Designing a minibinder for an archaeal GYD domain-containing protein

This site on an archaeal GYD domain-containing protein mixes two kinds of chemistry. A helix rich in small side chains lies beside β-strands, offering shallow nonpolar surface interspersed with hydroxyls, backbone groups and charges. A binder has to cover the nonpolar part while compensating the polar groups for any water it displaces.

Target sequence: MLFVSQLRVMPGQLDEATRLFKRPRLPNNVMVHEFFALFGKPDAIVIFEAPDASTAADFVTQFSHVAETITSLALPIEELKWTSPA

Starting binder, 91 residues: SRILREVREIARRYPDDEEAYRRIAEFLEERLGKELIFSVEVEGEADVRKYTPLSPNIWIRIIVENGVEFVSVLARRGRRVSLSVYRRRLQ

Computed backbone of the complex, before any changes:
Amino acid sequence: MLFVSQLRVMPGQLDEATRLFKRPRLPNNVMVHEFFALFGKPDAIVIFEAPDASTAADFVTQFSHVAETITSLALPIEELKWTSPA
Amino acid sequence: SRILREVREIARRYPDDEEAYRRIAEFLEERLGKELIFSVEVEGEADVRKYTPLSPNIWIRIIVENGVEFVSVLARRGRRVSLSVYRRRLQ
């Protein structure tokens, strides 16, 4: 399953968040595809694979003391069905 | 645990799984003041090996990491699985 998490660093946590984002703990069978710091909001985005929702939660909740997170199940755009204009 | 006892009571009181799940969320957020820090809905199988059942389709997992309690509530509806994780507010 593919997931996208948006990360907004909490006030006063920038140094710890930076260290953690650069070397996150990876639960078994989690693969990080991309991890971007942004100039704006949110402060970072991580795109990752996990075998189920619980493993995805285990990965993302490690950031919960330094960042607010929003996580979504993602669909690769090439798997999106095109619709004809009505 | 005290949380487990109370959420089991909610699961017994509300036999409809969707309502029980909402009432558990209300209990954690409004009564206990916990913050929802992760929420997804997926299609597929639920891995419930680390979870404690509350009803045939609702499970809970309570863990403590670095002195912080995390409460995970997993609900299944057919092929859909909802997972929510709660933690105390950091203030």

All structures here are models, and computation alone decides whether a mutation strengthens, weakens or preserves binding.

The starting binder lays its first strand, including I37, F38, V40 and V42, across the target's helix and strands. Binder L83, V85 and R87 meet the helix, and binder R61 forms a salt bridge with target D58. Each candidate mutates the baseline, the best binder so far, which changes only where stated.

Candidate 1. With F38→E and E41→Y introduced, predicted affinity falls sharply. The complex cannot be modelled reliably, so the new contacts are unknown. In the baseline, binder F38 covers target A56, A57, V60 and T71, whereas binder E41 only grazes target L73. Putting a carboxylate on that largely nonpolar patch is the likelier cause.

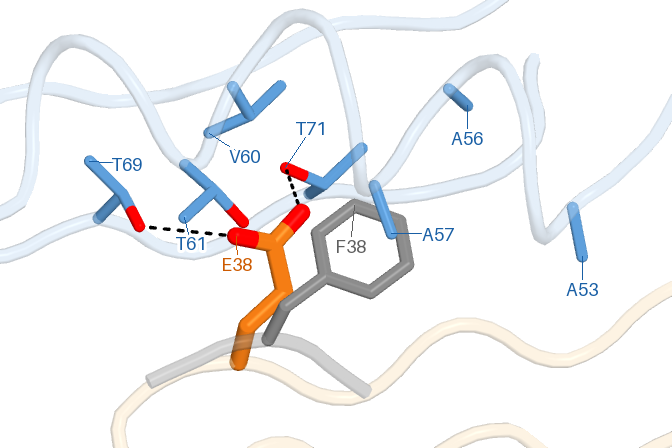
F38→E beside target A56, A57, V60 and T71, with the old side chain gray, the new one orange and target residues blue. These views use one predicted model apiece and draw its polar contacts as dashes; some don't hold up in repeat predictions, and the text doesn't count them.

Candidate 2. All told, the E43→D, V85→I variant is predicted to bind much more weakly, and its placement is uncertain. Binder E43 has only a glancing contact with target M1, and V85, on the fifth strand, rests against target T61. The old contacts do not explain so large a loss from such conservative changes.

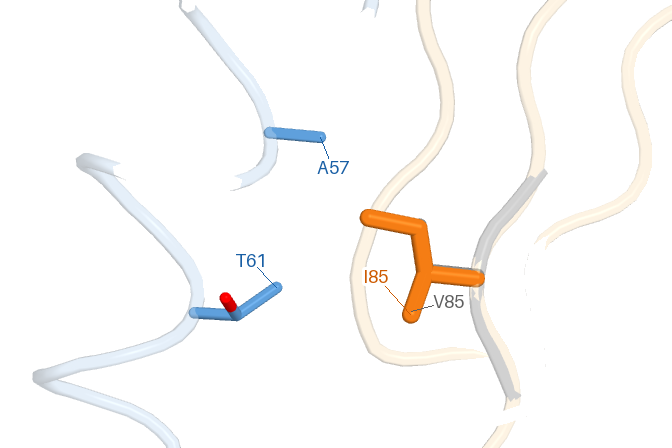
V85→I near target A57 and T61, with the variant laid onto the baseline's pose.

Candidate 3. Relative to the baseline, F38→N with R61→K seems to strongly disfavor complex formation, and no dependable model emerges. Asparagine is too small and polar to replace the ring's nonpolar contacts. Lysine keeps the charge of binder R61 but may pair less well with target D58.

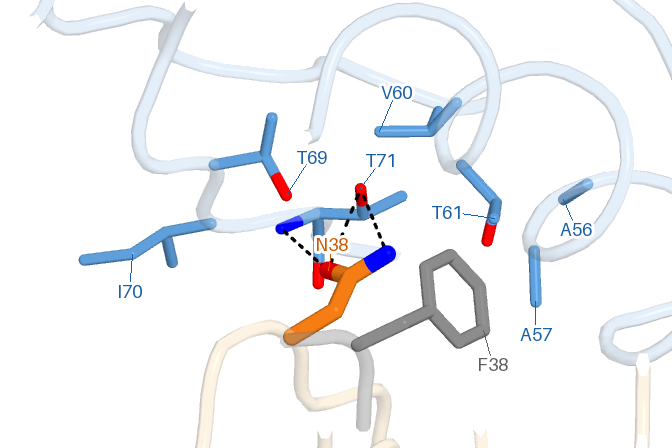
F38→N near target A56, A57, V60 and T71.

Candidate 4. With V42→A and L90→R introduced, computed affinity drops steeply and the binding geometry is unresolved. Binder V42 sits among target M1, F3, A53 and L73, where alanine probably leaves a gap. Binder L90, in the terminal loop, merely brushes target S64 and H65, though a new charge there could also matter.

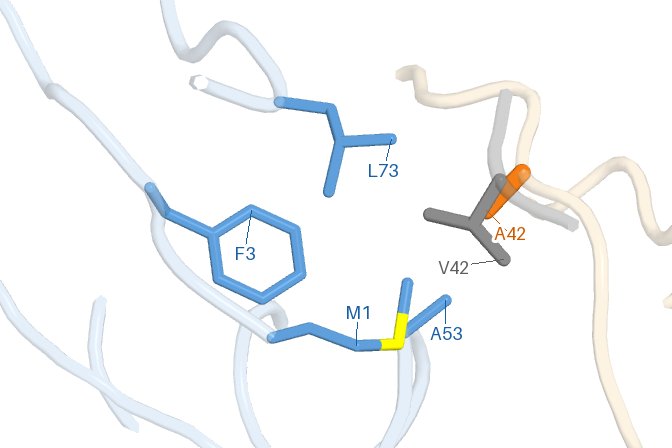
V42→A among target M1, F3, A53 and L73.

Candidate 5. The I37→M, V40→A variant is expected to bind far more weakly, again without a trustworthy model. Binder I37 touches target T61 and makes a backbone hydrogen bond to target T69, while V40 contacts target F3, A53 and T71. Both mutations remove β-branched residues, which favor strand structure, and alanine also gives up nonpolar bulk.

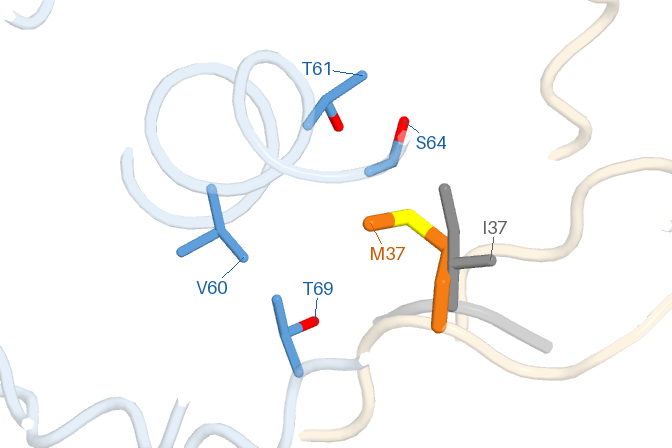
I37→M near target V60, T61, S64 and T69.

Candidate 6. Against the baseline, K34→R with F70→Y appears to disfavor the modelled complex. Binder loop position 34 has no lasting target contact with either residue. On the binder's fourth strand, either ring at position 70 only skims target T61 and S64. The contacts leave the decline unexplained.

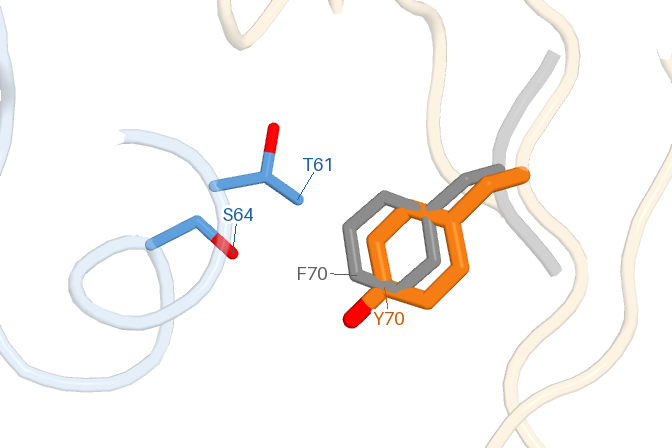
F70→Y beside target T61 and S64.

Candidate 7. With F38→W and V42→M introduced, predicted affinity falls a long way, and the binder has no reliable placement. Both first-strand positions already lie against the target, so enlarging them together may crowd the interface.

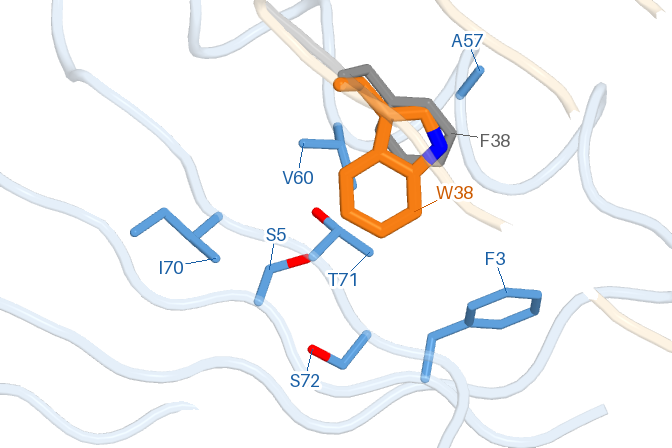
F38→W near target F3, A57, V60 and T71, with the variant laid onto the baseline's pose.

Candidate 8. Overall, the I60→V, F70→H variant is predicted to bind more strongly. Binder position 60 makes no persistent target contact before or after. Binder H70 settles against target T61 and S64 and hydrogen-bonds to S64, so a compact polar ring plausibly suits these hydroxyl-bearing residues, although its effect is not isolated. Binder N66 gains contact with target H65, while I37 loses target T61 and R87 loses a hydrogen bond to target S64. Both mutations enter the baseline.

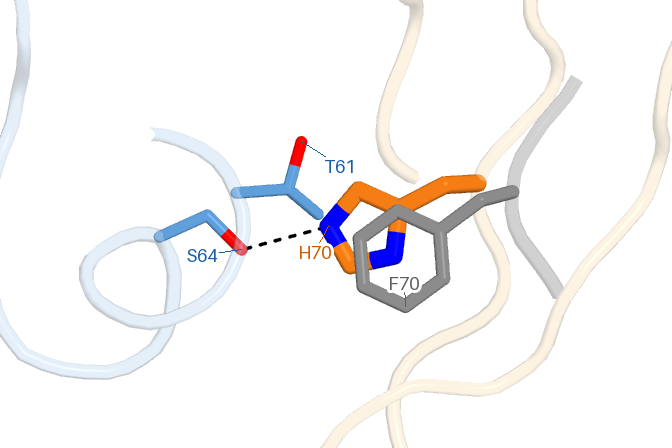
F70→H beside target T61 and S64.

Candidate 9. Relative to the new baseline, Y51→M with L83→V seems to favor complex formation in the prediction. Binder loop residue Y51 lies against target S54 and hydrogen-bonds to it, whereas methionine hardly reaches it, so that bond appears dispensable. Binder V83 keeps leucine's contacts with target A53 and S54, and binder N66 gains a hydrogen bond to target H65. Less bulk here may let the helix seat better. Both mutations are carried forward.

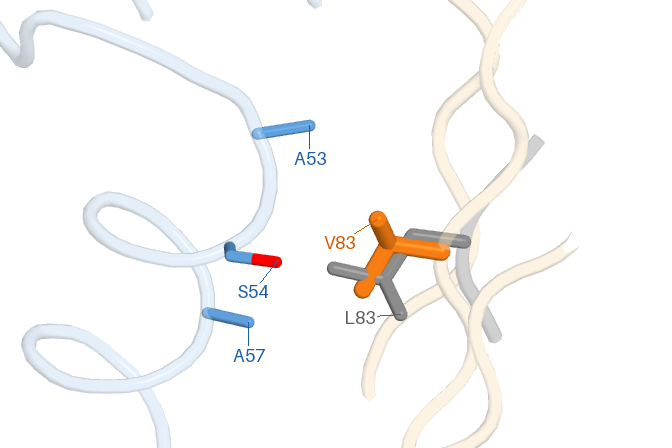
L83→V near target A53, S54 and A57.

Candidate 10. With E65→Y and L74→G introduced, modelled affinity drops sharply. Tyrosine keeps binder E65's contacts with target T61 and Q62 but loses its salt bridge to target R25. Glycine removes a faint contact with target S54 and may destabilize the binder's fourth strand. Either loss could be responsible.

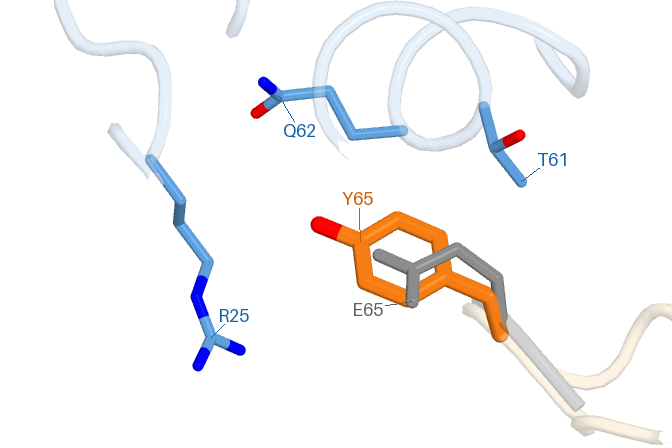
E65→Y near target R25, T61 and Q62.

Candidate 11. All told, the F38→Y, L90→P variant is predicted to bind much more weakly. Binder Y38 retains the ring's contacts and adds a hydrogen bond to the backbone of target A53, which may not repay the cost of burying a hydroxyl. Proline gives up most of binder L90's contact with target M10, and binder I37 loses target S64.

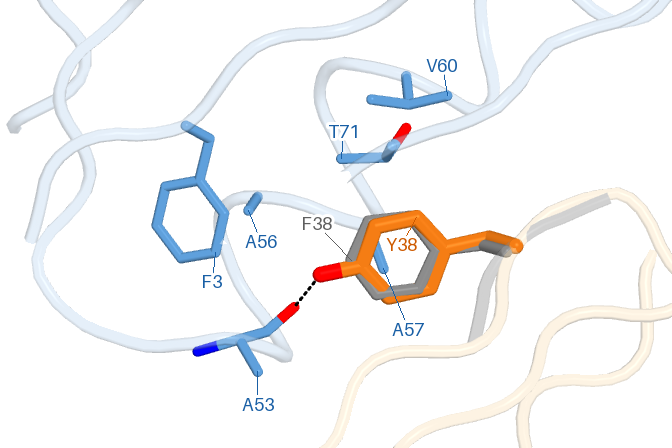
F38→Y among target F3, A53, A56, A57, V60 and T71.

Candidate 12. Compared with the baseline, V42→D with V83→F is computed to strongly disfavor complex formation. Binder D42 keeps target M1 but loses A53 and L73, and brings a charge to nonpolar surroundings. Binder F83 extends to target A57, while other contacts shift and binder V40 loses target T71. The larger ring may be displacing its neighbors.

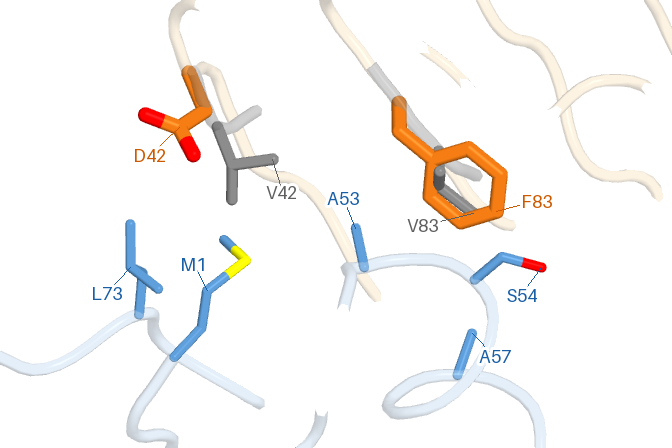
V83→F and V42→D near target M1, A53, S54, A57 and L73.

Candidate 13. With I37→Q and E43→Q introduced, expected affinity falls steeply. Binder Q37 keeps the backbone bond to target T69 and adds hydrogen bonds to target S64, T69 and the A67 backbone. Position 43 still only grazes target M1. Meanwhile, binder E65 and N66 lose their contacts with target Q62, and E65 also leaves target T61. The new bonds may be insufficient to offset desolvation and this rearrangement.

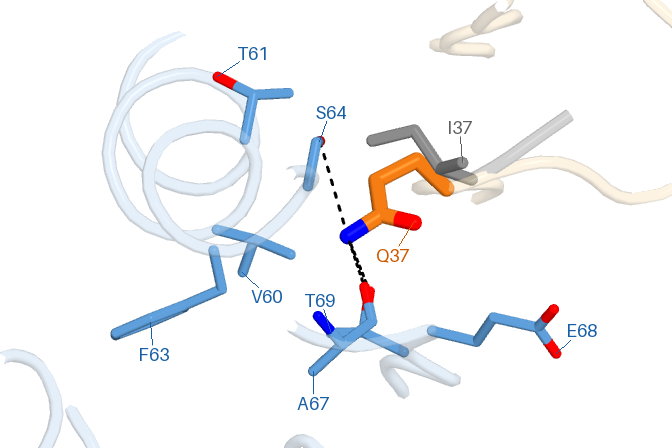
I37→Q near target S64, A67 and T69.

Candidate 14. Taken together, V40→I and V42→Q give a variant predicted to bind more strongly. In this baseline, binder V40 contacts only target T71, whereas isoleucine also reaches F3, A53, S72 and L73. Binder Q42 keeps target M1 and trades valine's contacts with A53 and L73 for a hydrogen bond to the A53 backbone. The two seem complementary, one filling nonpolar space and the other supplying an uncharged donor. The binder's D47 also gains backbone hydrogen bonds to target D52 and S54. Both mutations join the baseline.

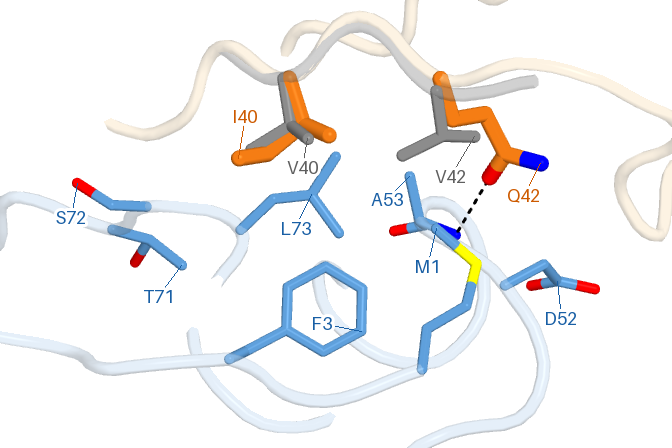
V40→I and V42→Q among target M1, F3, A53, T71, S72 and L73.

Candidate 15. Relative to that baseline, I40→V with N66→D seems to disfavor the predicted complex. Binder V40 keeps target A53 and T71 but loses F3, S72 and L73. Binder D66 exchanges a hydrogen bond to target H65 for a salt bridge with target R25. The result is consistent with isoleucine's reach mattering, though the loop mutation may contribute.

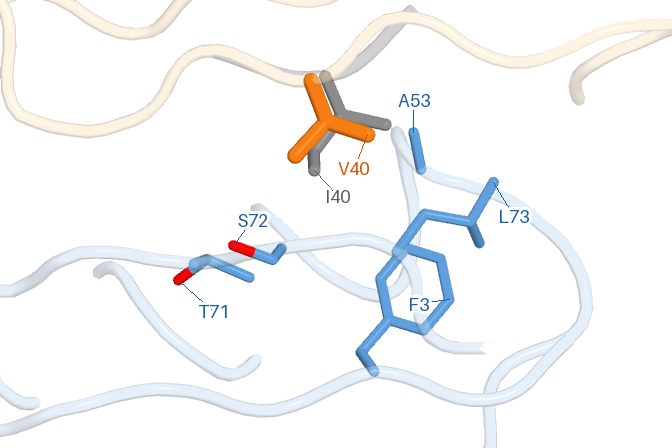
I40→V near target F3, A53, T71, S72 and L73.

Candidate 16. With I40→L and V85→T introduced, predicted affinity falls sharply. Leucine matches isoleucine in size but branches differently, and it loses target A53 and L73. Binder position 85 stays in marginal contact with target A57 and T61. Shape at position 40 is a plausible cause, but threonine's added polarity cannot be excluded.

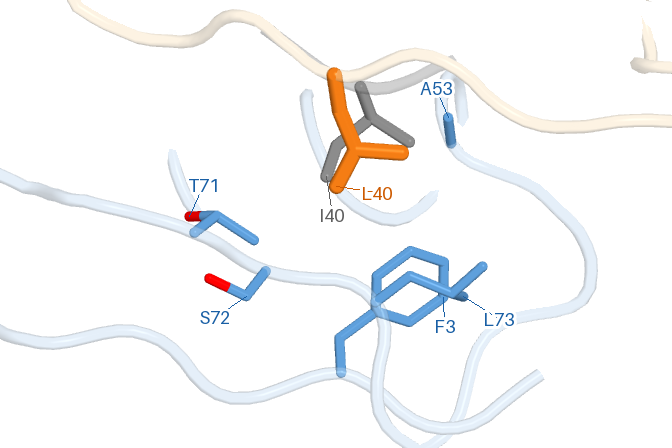
I40→L near target F3, A53, T71, S72 and L73.

The best design overall is candidate 14, which carries V40→I, V42→Q, Y51→M, I60→V, F70→H and L83→V. Its interface is modelled with confidence, and it is predicted to bind far better than the start.

Final binder: SRILREVREIARRYPDDEEAYRRIAEFLEERLGKELIFSIEQEGEADVRKMTPLSPNIWVRIIVENGVEHVSVLARRGRRVSVSVYRRRLQ

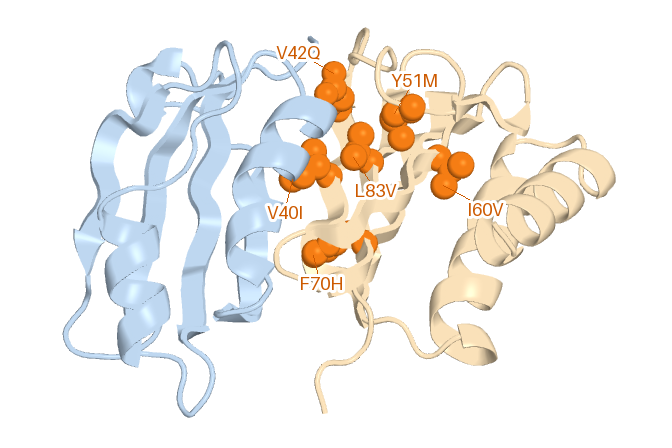
The whole final complex, with the target pale blue, the binder pale orange and side chains that differ from the start as orange spheres.

Because every candidate pairs two mutations, preferences at single positions are inferences. The predictions favor a closely fitted nonpolar center on the binder's first strand: phenylalanine at 38 over target A53, A56, A57, V60 and T71, and isoleucine at 40 reaching target F3 and L73. Beside these, they favor isoleucine at 37, its backbone bonded to target T69, and neutral glutamine at 42, bonded to the target's A53 backbone.

Around this center, the favored binder has a small valine at 83 against target A53 and S54, histidine at 70 and R87 bonding to target S64, and N66 and L90 meeting target H65. Binder R61 and E65 pair with target D58 and R25. The predictions argue against replacing binder F38, putting alanine at 40 or 42, placing an acid at 42 or enlarging 83. They also discourage gaining hydrogen bonds or salt bridges at the expense of an existing close fit.